# An antibody Fv against an Amphi-Trp domain-containing protein

The target was an Amphi-Trp domain-containing protein from Halobacteria.

Target sequence: MLRVTRRFRGLSLEQAMGYLESLGGERIGSNAIEGEGWRAELTAEKVPVGPSYRLTEVTITWTGEEDVLEPIVLRFRLKAFRAPG

Starting heavy (HC) and light (LC) chains, each numbered sequentially: VH: EVQLVESGGGLVQPGGSLRLSCVASGFTFSDYDMNWVRQAPGKGLEWLSYISSTGKLIYYADSVKGRFTISRDNAKNSMYLQMNSLRAEDTAVYYCVRATIVEDGPIEINLFDSWGQGTLVTVSS VL: DIVMTQSPLSLPVTPGEPASISCRSSQSLLLQGRNFLDWYLQKPGQSPQLLIYLASNRFSGVPDRFSGSGSGTDFTLKISRVEAEDVGVYYCMQGITGFTFGQGTRLEIK

Co-folded model of the target and the binder:
């Protein structure tokens, strides 16, 4: 059982859940999603960048088998960096 | 009705100090971020400082960093600007400004939606 | 530091005619598909008031003759039919790194 935590700024909770669904996940709660061999729990908070604005930062904690989890985390990162939504 | 009333302006010599106050009414002061903006006579606007609703996050413009200190007392519905080491270029009308937040997807932005009438600070020998 | 440059600095207008004010930034104001550019009006003897936020959104109570456009580094405020009450100094302001105002455009009735 491996556990991986990553943070993504400028990504909404709904966008993150959508990306995880496209990777085979099924929602098991408003902030939780599960796929074959993996599970993810998400939190979001507004992070100040300066006096003028804040960005949403999504924290994703994956748990699952190492051989399943590593590809899922990589594929998520590619989605999050390539398309704004 | 939202009201912001600045006070504490006046004539001061270079190198002197002055403390500005802003008293808020007509809204829940502790829910809003606040700012100071100044305008030299006949000139444009210059943002100086920001303080978050809780007072835990503070920013300054480079022009005043190290000389000015923003603070707030939410129990008194008040914001302050302590101005030290004053220079002639600090001569201006100083505005107390409320920020409101607009959410747009993963972004929250601050808008200057309410301004006080201003208080004049004159720095002159 | 982001430099905000307005043109023209003085704009005499005949009542009922359109007006257009340009604002340029030294760096892109586009972030996450939004342009962090606001417009303010300071009428004679008054405090500034917000007109437009995020380049194109009219603030509450602002007449629809005011419109904003542009993206990245190049922005425009338009008044479709100038009225006497529109006299004052117009400022653009960037909101990417701190806040920086342009130098202002004085609109006057000629």
């Amino acid at each position: 059982m491996l556990r991986v935590t990553r943070r993504f700024r400028g990504l909404s909770l709904e966008q993150a859940m959508g990306y995880l669904e496209s990777l085979g996940g099924e929602r098991i709660g408003s902030n939780a999603i599960e796929g074959e061999g993996w599970r993810a729990e998400l939190t979001a908070e507004k992070v100040p960048v300066g006096p003028s604005y804040r960005l949403t930062e999504v924290t994703i904690t994956w748990t699952g088998e190492e051989d399943v989890l590593e590809p899922i985390v990589l594929r998520f990162r590619l989605k999050a960096f390539r398309a704004p939504g | 009705e939202v009201q912001l009333v600045e006070s504490g302006g006046g004539l001061v010599q270079p190198g002197g100090s002055l403390r500005l106050s802003c008293v808020a009414s007509g809204f829940t002061f502790s829910d809003y971020d606040m700012n100071w903006v100044r305008q030299a006579p006949g000139k444009g606007l210059e943002w100086l400082s920001y303080i978050s609703s809780t007072g835990k996050l503070i920013y300054y413009a480079d022009s005043v960093k190290g000389r000015f200190t923003i603070s707030r007392d939410n129990a008194k519905n008040s914001m302050y600007l302590q101005m030290n080491s004053l220079r002639a270029e600090d001569t201006a009308v100083y505005y107390c400004v409320r920020a409101t937040i607009v959410e747009d997807g993963p972004i929250e932005i601050n808008l200057f939606d309410s301004w006080g009438q201003g208080t004049l600070v004159t720095v002159s020998s | 530091d982001i430099v905000m440059t307005q043109s023209p600095l003085s704009l005499p207008v005949t009542p009922g005619e359109p007006a257009s004010i340009s604002c340029r930034s030294s760096q892109s104001l586009l972030l996450q598909g939004r342009n962090f550019l606001d417009w303010y009006l300071q009428k004679p003897g008054q405090s500034p008031q917000l007109l437009i936020y995020l380049a194109s959104n009219r603030f509450s109570g602002v007449p629809d003759r005011f419109s904003g456009s542009g993206s990245g580094t190049d922005f425009t405020l338009k008044i479709s039919r100038v009225e006497a009450e529109d006299v004052g100094v117009y400022y653009c302001m960037q909101g990417i790194t701190g806040f920086t105002f342009g130098q202002g455009t004085r609109l006057e009735i000629k």

All structures and binding outcomes here are computational predictions; none came from an assay.

## Contacts around target Arg54 and Pro51

The first candidate changed HC Asp33 to Glu and HC Leu57 to Ile. Asp33 had formed a salt bridge with target Arg54, and Leu57 had rested against target Pro48. Predicted binding was worse than for the baseline, the best design so far. No reliable pose emerged to show why these conservative mutations hurt.

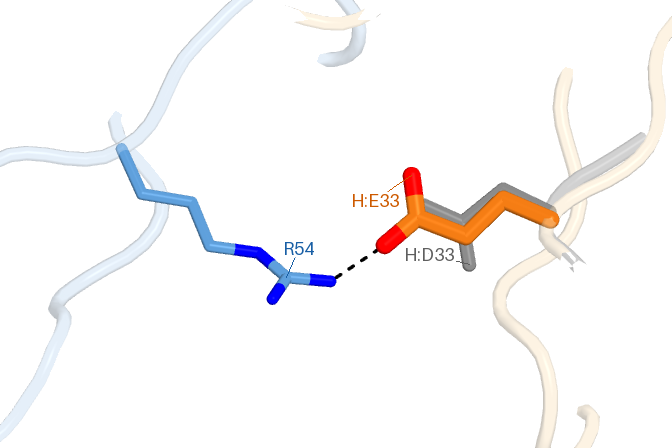
HC Asp33 to Glu near target Arg54, with the old side chain gray, the new one orange and the target blue. Dashes in these pictures mark polar contacts in a single prediction; the text goes by what most predictions agree on, which may be fewer bonds.

Next came HC Asn110 to His with LC Phe99 to Ser. Asn110 had hydrogen-bonded to the backbone of target Pro51 and Ser52, while Phe99 had packed against both. The predicted effect was strongly unfavorable, and the binder could not be placed with confidence. Polar and nonpolar contacts with this loop may have been lost together.

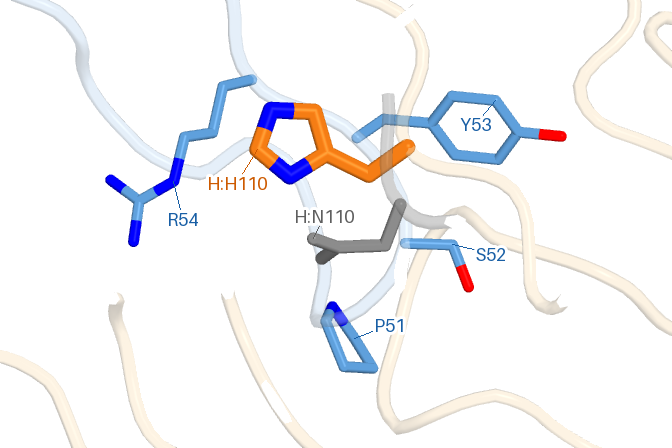
HC Asn110 to His beside target Pro51, Ser52, Tyr53 and Arg54.

The third candidate combined HC Tyr59 to Phe with HC Glu108 to Gly. Tyr59 had covered target Gly50 and Pro51; Glu108 had touched target Lys46 and held Arg54 by a salt bridge and a backbone hydrogen bond. Here the mutations lowered predicted binding and left the pose uncertain. Glycine removed a charge and may have loosened the loop, although the missing tyrosine hydroxyl could also have mattered.

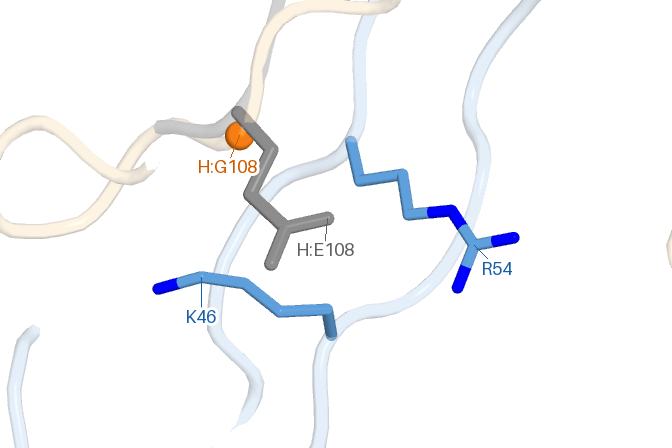
HC Glu108 to Gly near target Lys46 and Arg54.

## CDR-H3 and neighboring light-chain residues

HC Pro106 to Val altered a residue that lay against target Gly10, Leu11 and Ser12 and hydrogen-bonded to Thr56. The predicted verdict was improvement, and this candidate became the baseline. Valine kept that packing and the backbone-to-backbone bond, giving up another hydrogen bond to Thr56 but now packing against it. LC Gln32 also reached target Gly85, while HC Asn110 eased away from target Ser52. A small branched side chain probably fitted this surface better than the proline ring.

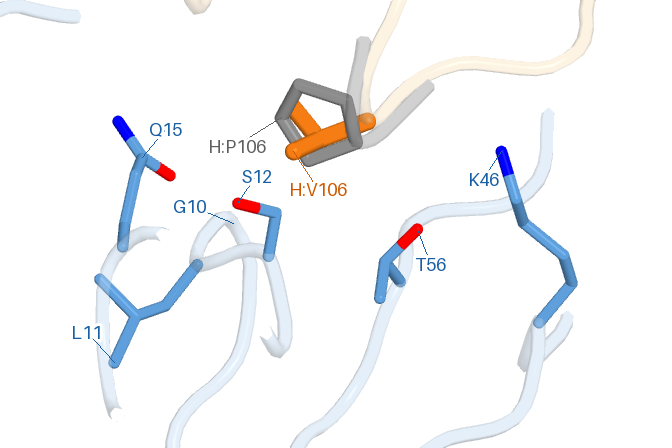
HC Pro106 to Val among target Gly10, Leu11, Ser12 and Thr56.

HC Ile107 to Glu was then paired with LC Gly98 to Lys. Ile107 had packed against target Tyr53 and Leu55, and Gly98 had grazed target Pro51 and Ser52. Against the baseline, the pair lost heavily on predicted binding, with no dependable pose. A charge on the hydrophobic patch, crowding by lysine, or both could have been responsible.

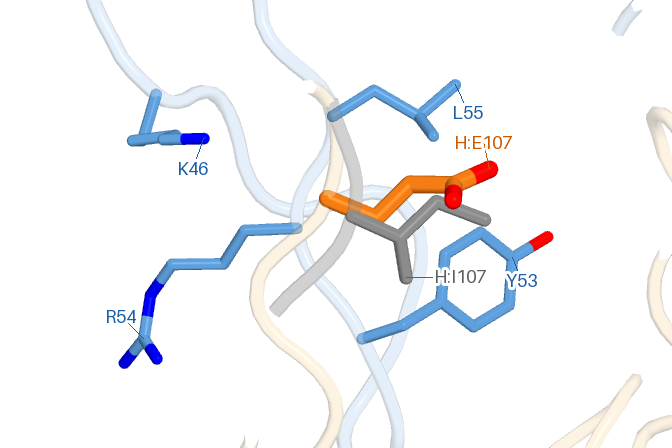
HC Ile107 to Glu near target Tyr53 and Leu55.

The following candidate changed HC Glu108 to Asp and LC Phe36 to Leu. Glu108 had paired with target Arg54, and Phe36 had leaned on target Tyr53. These mutations increased predicted affinity, and both were carried forward. Asp108 kept the backbone bond to Arg54 but made its salt bridge with target Lys46, while Leu36 still touched Tyr53. The shorter acid may have suited this basic patch, though its contribution could not be separated from leucine's.

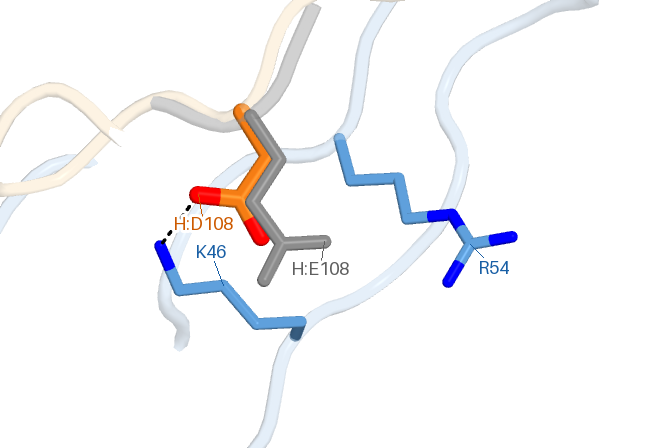
HC Glu108 to Asp beside target Lys46 and Arg54.

## The target loop from Gly50 to Ser52

LC Gly95 to Asn added a side chain where the backbone hydrogen-bonded to target Ser52. Predicted binding was about equal to the baseline's, so glycine stayed. The bond persisted and the amide found no new partner, suggesting spare room at this position.

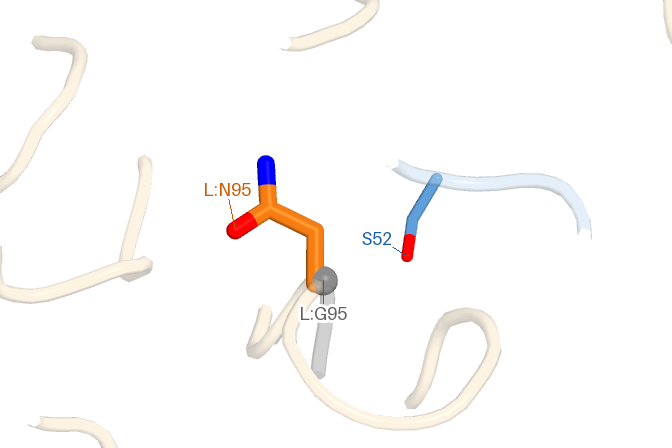
LC Gly95 to Asn beside target Ser52.

HC Tyr50 to Leu and HC Tyr59 to Ile replaced two rings that packed against target Pro51, with Tyr59 also covering Gly50. The computed effect was very unfavorable. Both replacements still touched Pro51, but the Gly50 contact disappeared. Aromatic faces stack well against proline, and smaller aliphatic groups probably cradled it less completely.

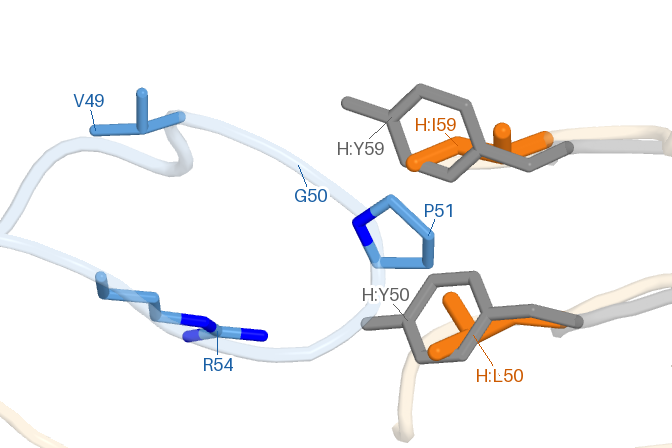
HC Tyr50 to Leu and HC Tyr59 to Ile around target Gly50 and Pro51.

Another candidate joined HC Tyr50 to Ile, again at target Pro51, with LC Gln32 to His, which replaced a residue touching target Gly10. Here predicted binding fell. Both contacts survived, His32 added target Leu55, and the backbones of LC Ile96 and Gly98 bonded to target Ser52. However, HC Asn110 lost its hydrogen bonds to Pro51 and Ser52. Removing the ring may have shifted this loop, though histidine could have shared the blame.

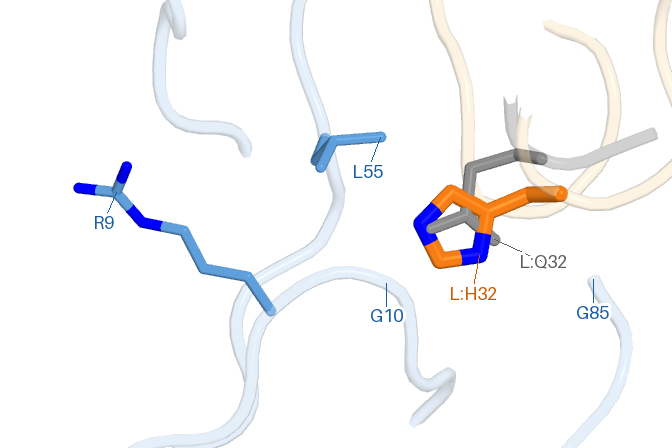
LC Gln32 to His near target Gly10, Leu55 and Gly85.

## Where CDR-H3 and CDR-L3 met the target

HC Ile107 to Leu was combined with LC Gly95 to Leu. The former position had contacted target Tyr53 and Leu55, the latter Ser52 through its backbone. The verdict was a predicted improvement, and both mutations entered the baseline. Leu107 kept its partners, Leu95 added packing against Ser52 while retaining its hydrogen bond, and the LC Gly98 backbone also bonded to Ser52. Leucine may have filled space that asparagine had not exploited, or the reshaped residue 107 may have fitted better.

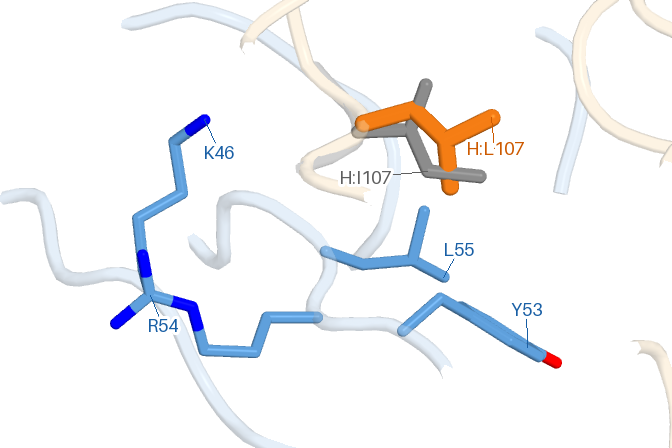
HC Ile107 to Leu against target Tyr53 and Leu55.

Next, HC Val106 to Tyr accompanied LC Gly98 to Val. Val106 had packed against target Gly10 through Ser12 and Thr56, and Gly98 had bonded to target Ser52. This candidate lost to the baseline on predicted binding. Tyr106 kept its backbone bond but no longer packed against Ser12 or Thr56, and Val98 traded its hydrogen bond for contact with target Pro51. Either side chain may have been too bulky.

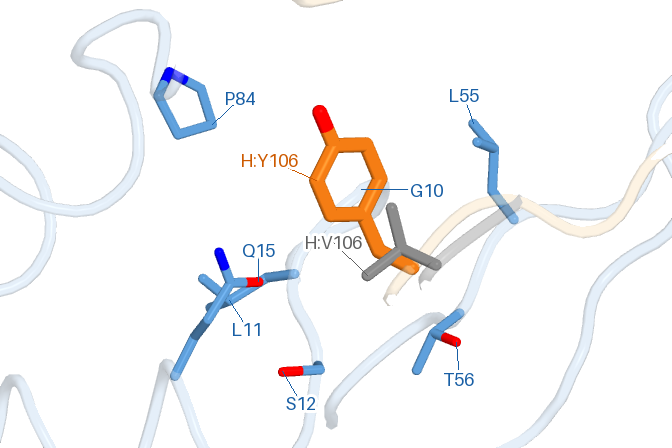
HC Val106 to Tyr near target Gly10, Leu11, Ser12 and Thr56.

HC Ile109 to Val and LC Ile96 to Ala trimmed two residues that only brushed target Ser52 and Tyr53. The mutations did not appreciably alter predicted affinity and were not kept. Both positions remained marginal. HC Asn110 and LC Leu95 stopped packing against Ser52, and LC Gly98 lost its bond to it, apparently at little cost.

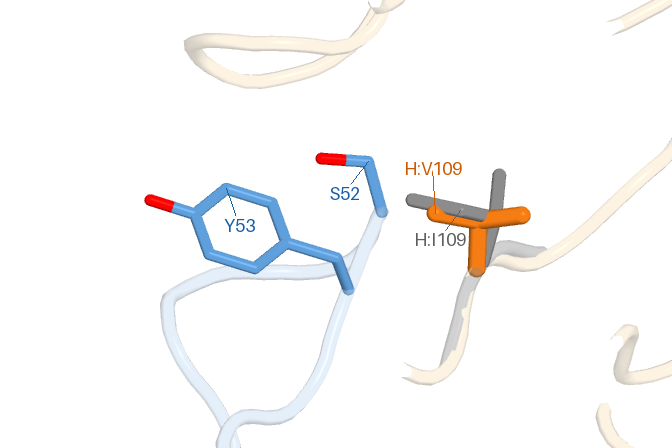
HC Ile109 to Val near target Ser52 and Tyr53.

## CDR-L1 and the rim of the interface

HC Asp104 to Leu was tried with LC Gln32 to Lys. Asp104 had no lasting target contact, and Gln32 by then lay against target Leu55. Predicted binding roughly matched the baseline, which stood. Leu104 stayed clear, while Lys32 packed against target Gly10 and hydrogen-bonded to its backbone, perhaps merely exchanging one peripheral contact for another.

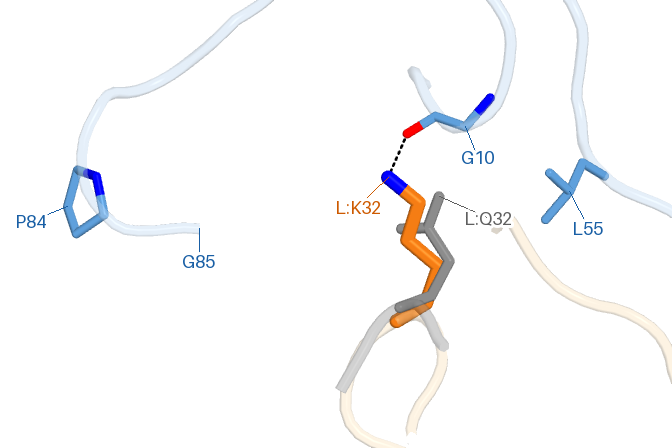
LC Gln32 to Lys near target Gly10 and Leu55.

LC Leu30 to Val changed another residue without a steady target partner. The predicted effect was neutral, and leucine was retained. Valine likewise stayed off the target, which probably explained the tie.

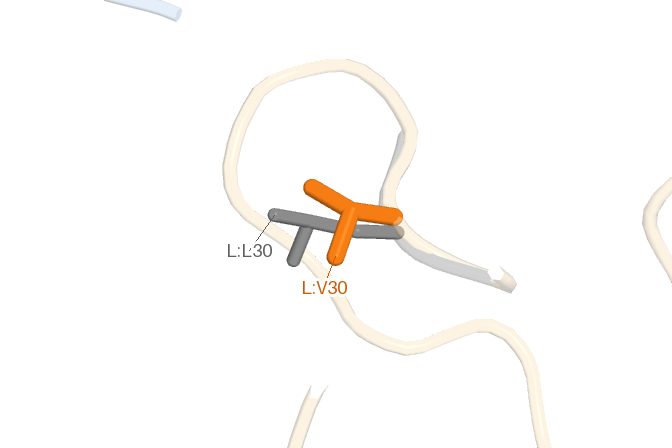
LC Leu30 to Val, with no target residue close enough to be drawn.

LC Leu31 to Val, at a contact with target Tyr53, was paired with LC Ile96 to Ala, at the fringe of target Ser52 and Tyr53. Here predicted binding held steady, leaving the baseline unchanged. Val31 still reached Tyr53, Ala96 only skimmed it, and LC Gly98 lost its Ser52 bond. A smaller aliphatic group seemed sufficient at position 31.

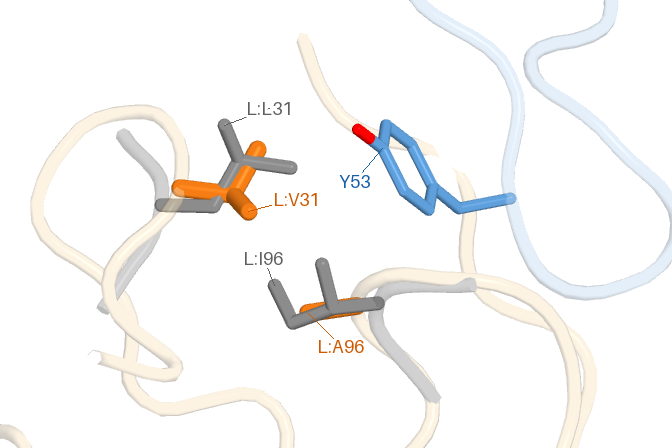
LC Leu31 to Val and LC Ile96 to Ala near target Tyr53.

HC Ile101 to Pro came with LC Leu31 to Tyr. Ile101 had lightly touched target Arg54, and Leu31 had packed against target Tyr53. The predicted verdict was impairment. Pro101 lost its contact, Tyr31 added target Leu55, and HC Glu103 gained a salt bridge with target Lys46, but LC Leu95 and Gly98 each lost a contact with target Ser52. Proline may have distorted CDR-H3, or tyrosine may have displaced the light chain.

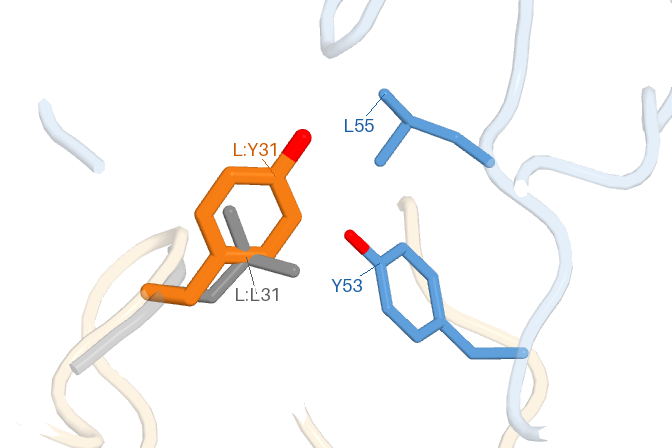
LC Leu31 to Tyr beside target Tyr53 and Leu55.

HC Ile101 to Asp then placed an acid at the same glancing contact with target Arg54. Against the baseline, it lost on predicted binding. Yet Asp101 formed a salt bridge with Arg54, and HC Glu103 formed one with target Lys46. These contacts did not explain the decline; isoleucine may have supported the loop in a way neither replacement could.

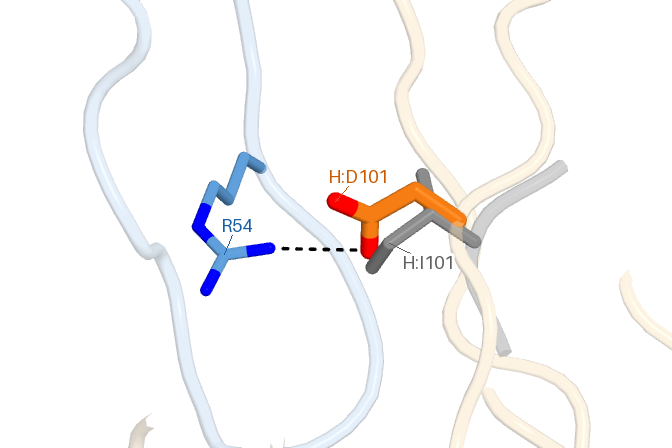
HC Ile101 to Asp beside target Arg54.

LC Ile96 to Ala was also made alone, shortening a side chain that skirted target Ser52 and Tyr53. It left predicted affinity essentially unaltered and was not adopted. Alanine remained marginal, and LC Leu95 stopped packing against Ser52, suggesting that neither this packing nor the isoleucine was critical.

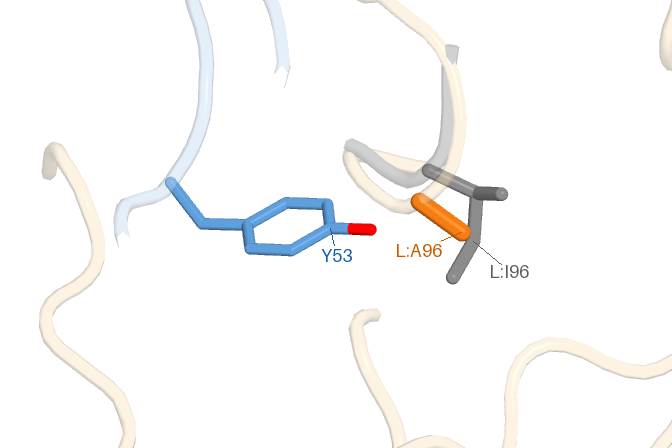
LC Ile96 to Ala near target Tyr53.

## What the target wants from a binder

The best design carried HC Pro106 to Val, Ile107 to Leu and Glu108 to Asp, with LC Phe36 to Leu and Gly95 to Leu. It was predicted to bind far better than the starting Fv, with moderate confidence in the modelled interface.

Final sequences: VH: EVQLVESGGGLVQPGGSLRLSCVASGFTFSDYDMNWVRQAPGKGLEWLSYISSTGKLIYYADSVKGRFTISRDNAKNSMYLQMNSLRAEDTAVYYCVRATIVEDGVLDINLFDSWGQGTLVTVSS VL: DIVMTQSPLSLPVTPGEPASISCRSSQSLLLQGRNLLDWYLQKPGQSPQLLIYLASNRFSGVPDRFSGSGSGTDFTLKISRVEAEDVGVYYCMQLITGFTFGQGTRLEIK

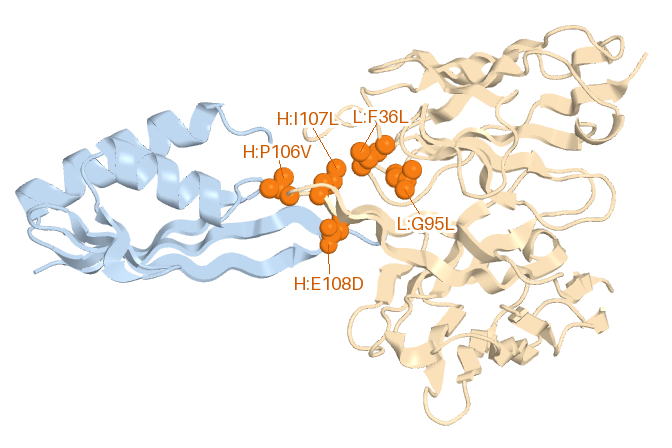
The final complex, with the target pale blue, the binder pale orange and the mutated side chains as orange spheres.

The predictions favored a CDR-H3 running along the target's strand, with backbone hydrogen bonds to target Ser52, Arg54 and Thr56. They favored a compact hydrophobic residue at HC 106, an aliphatic one at HC 107 against target Tyr53 and Leu55, and a short acid at HC 108, which bridged both target Lys46 and Arg54 in the final model.

Around target Pro51 and Ser52, the preferred set was aromatic HC Tyr50, HC Tyr59 and LC Phe99, hydrogen-bonding HC Asn110, and leucine at LC 95. Aliphatic residues at LC 31 and 36 sufficed against target Tyr53. Much of this evidence came from paired mutations, so individual roles remained inferences.

The predictions argued against removing those rings, charging HC 107, enlarging LC Gly98 or replacing HC Ile101, even to gain a salt bridge. Mutations at HC 104 and 109 and LC 30 and 96 made little predicted difference.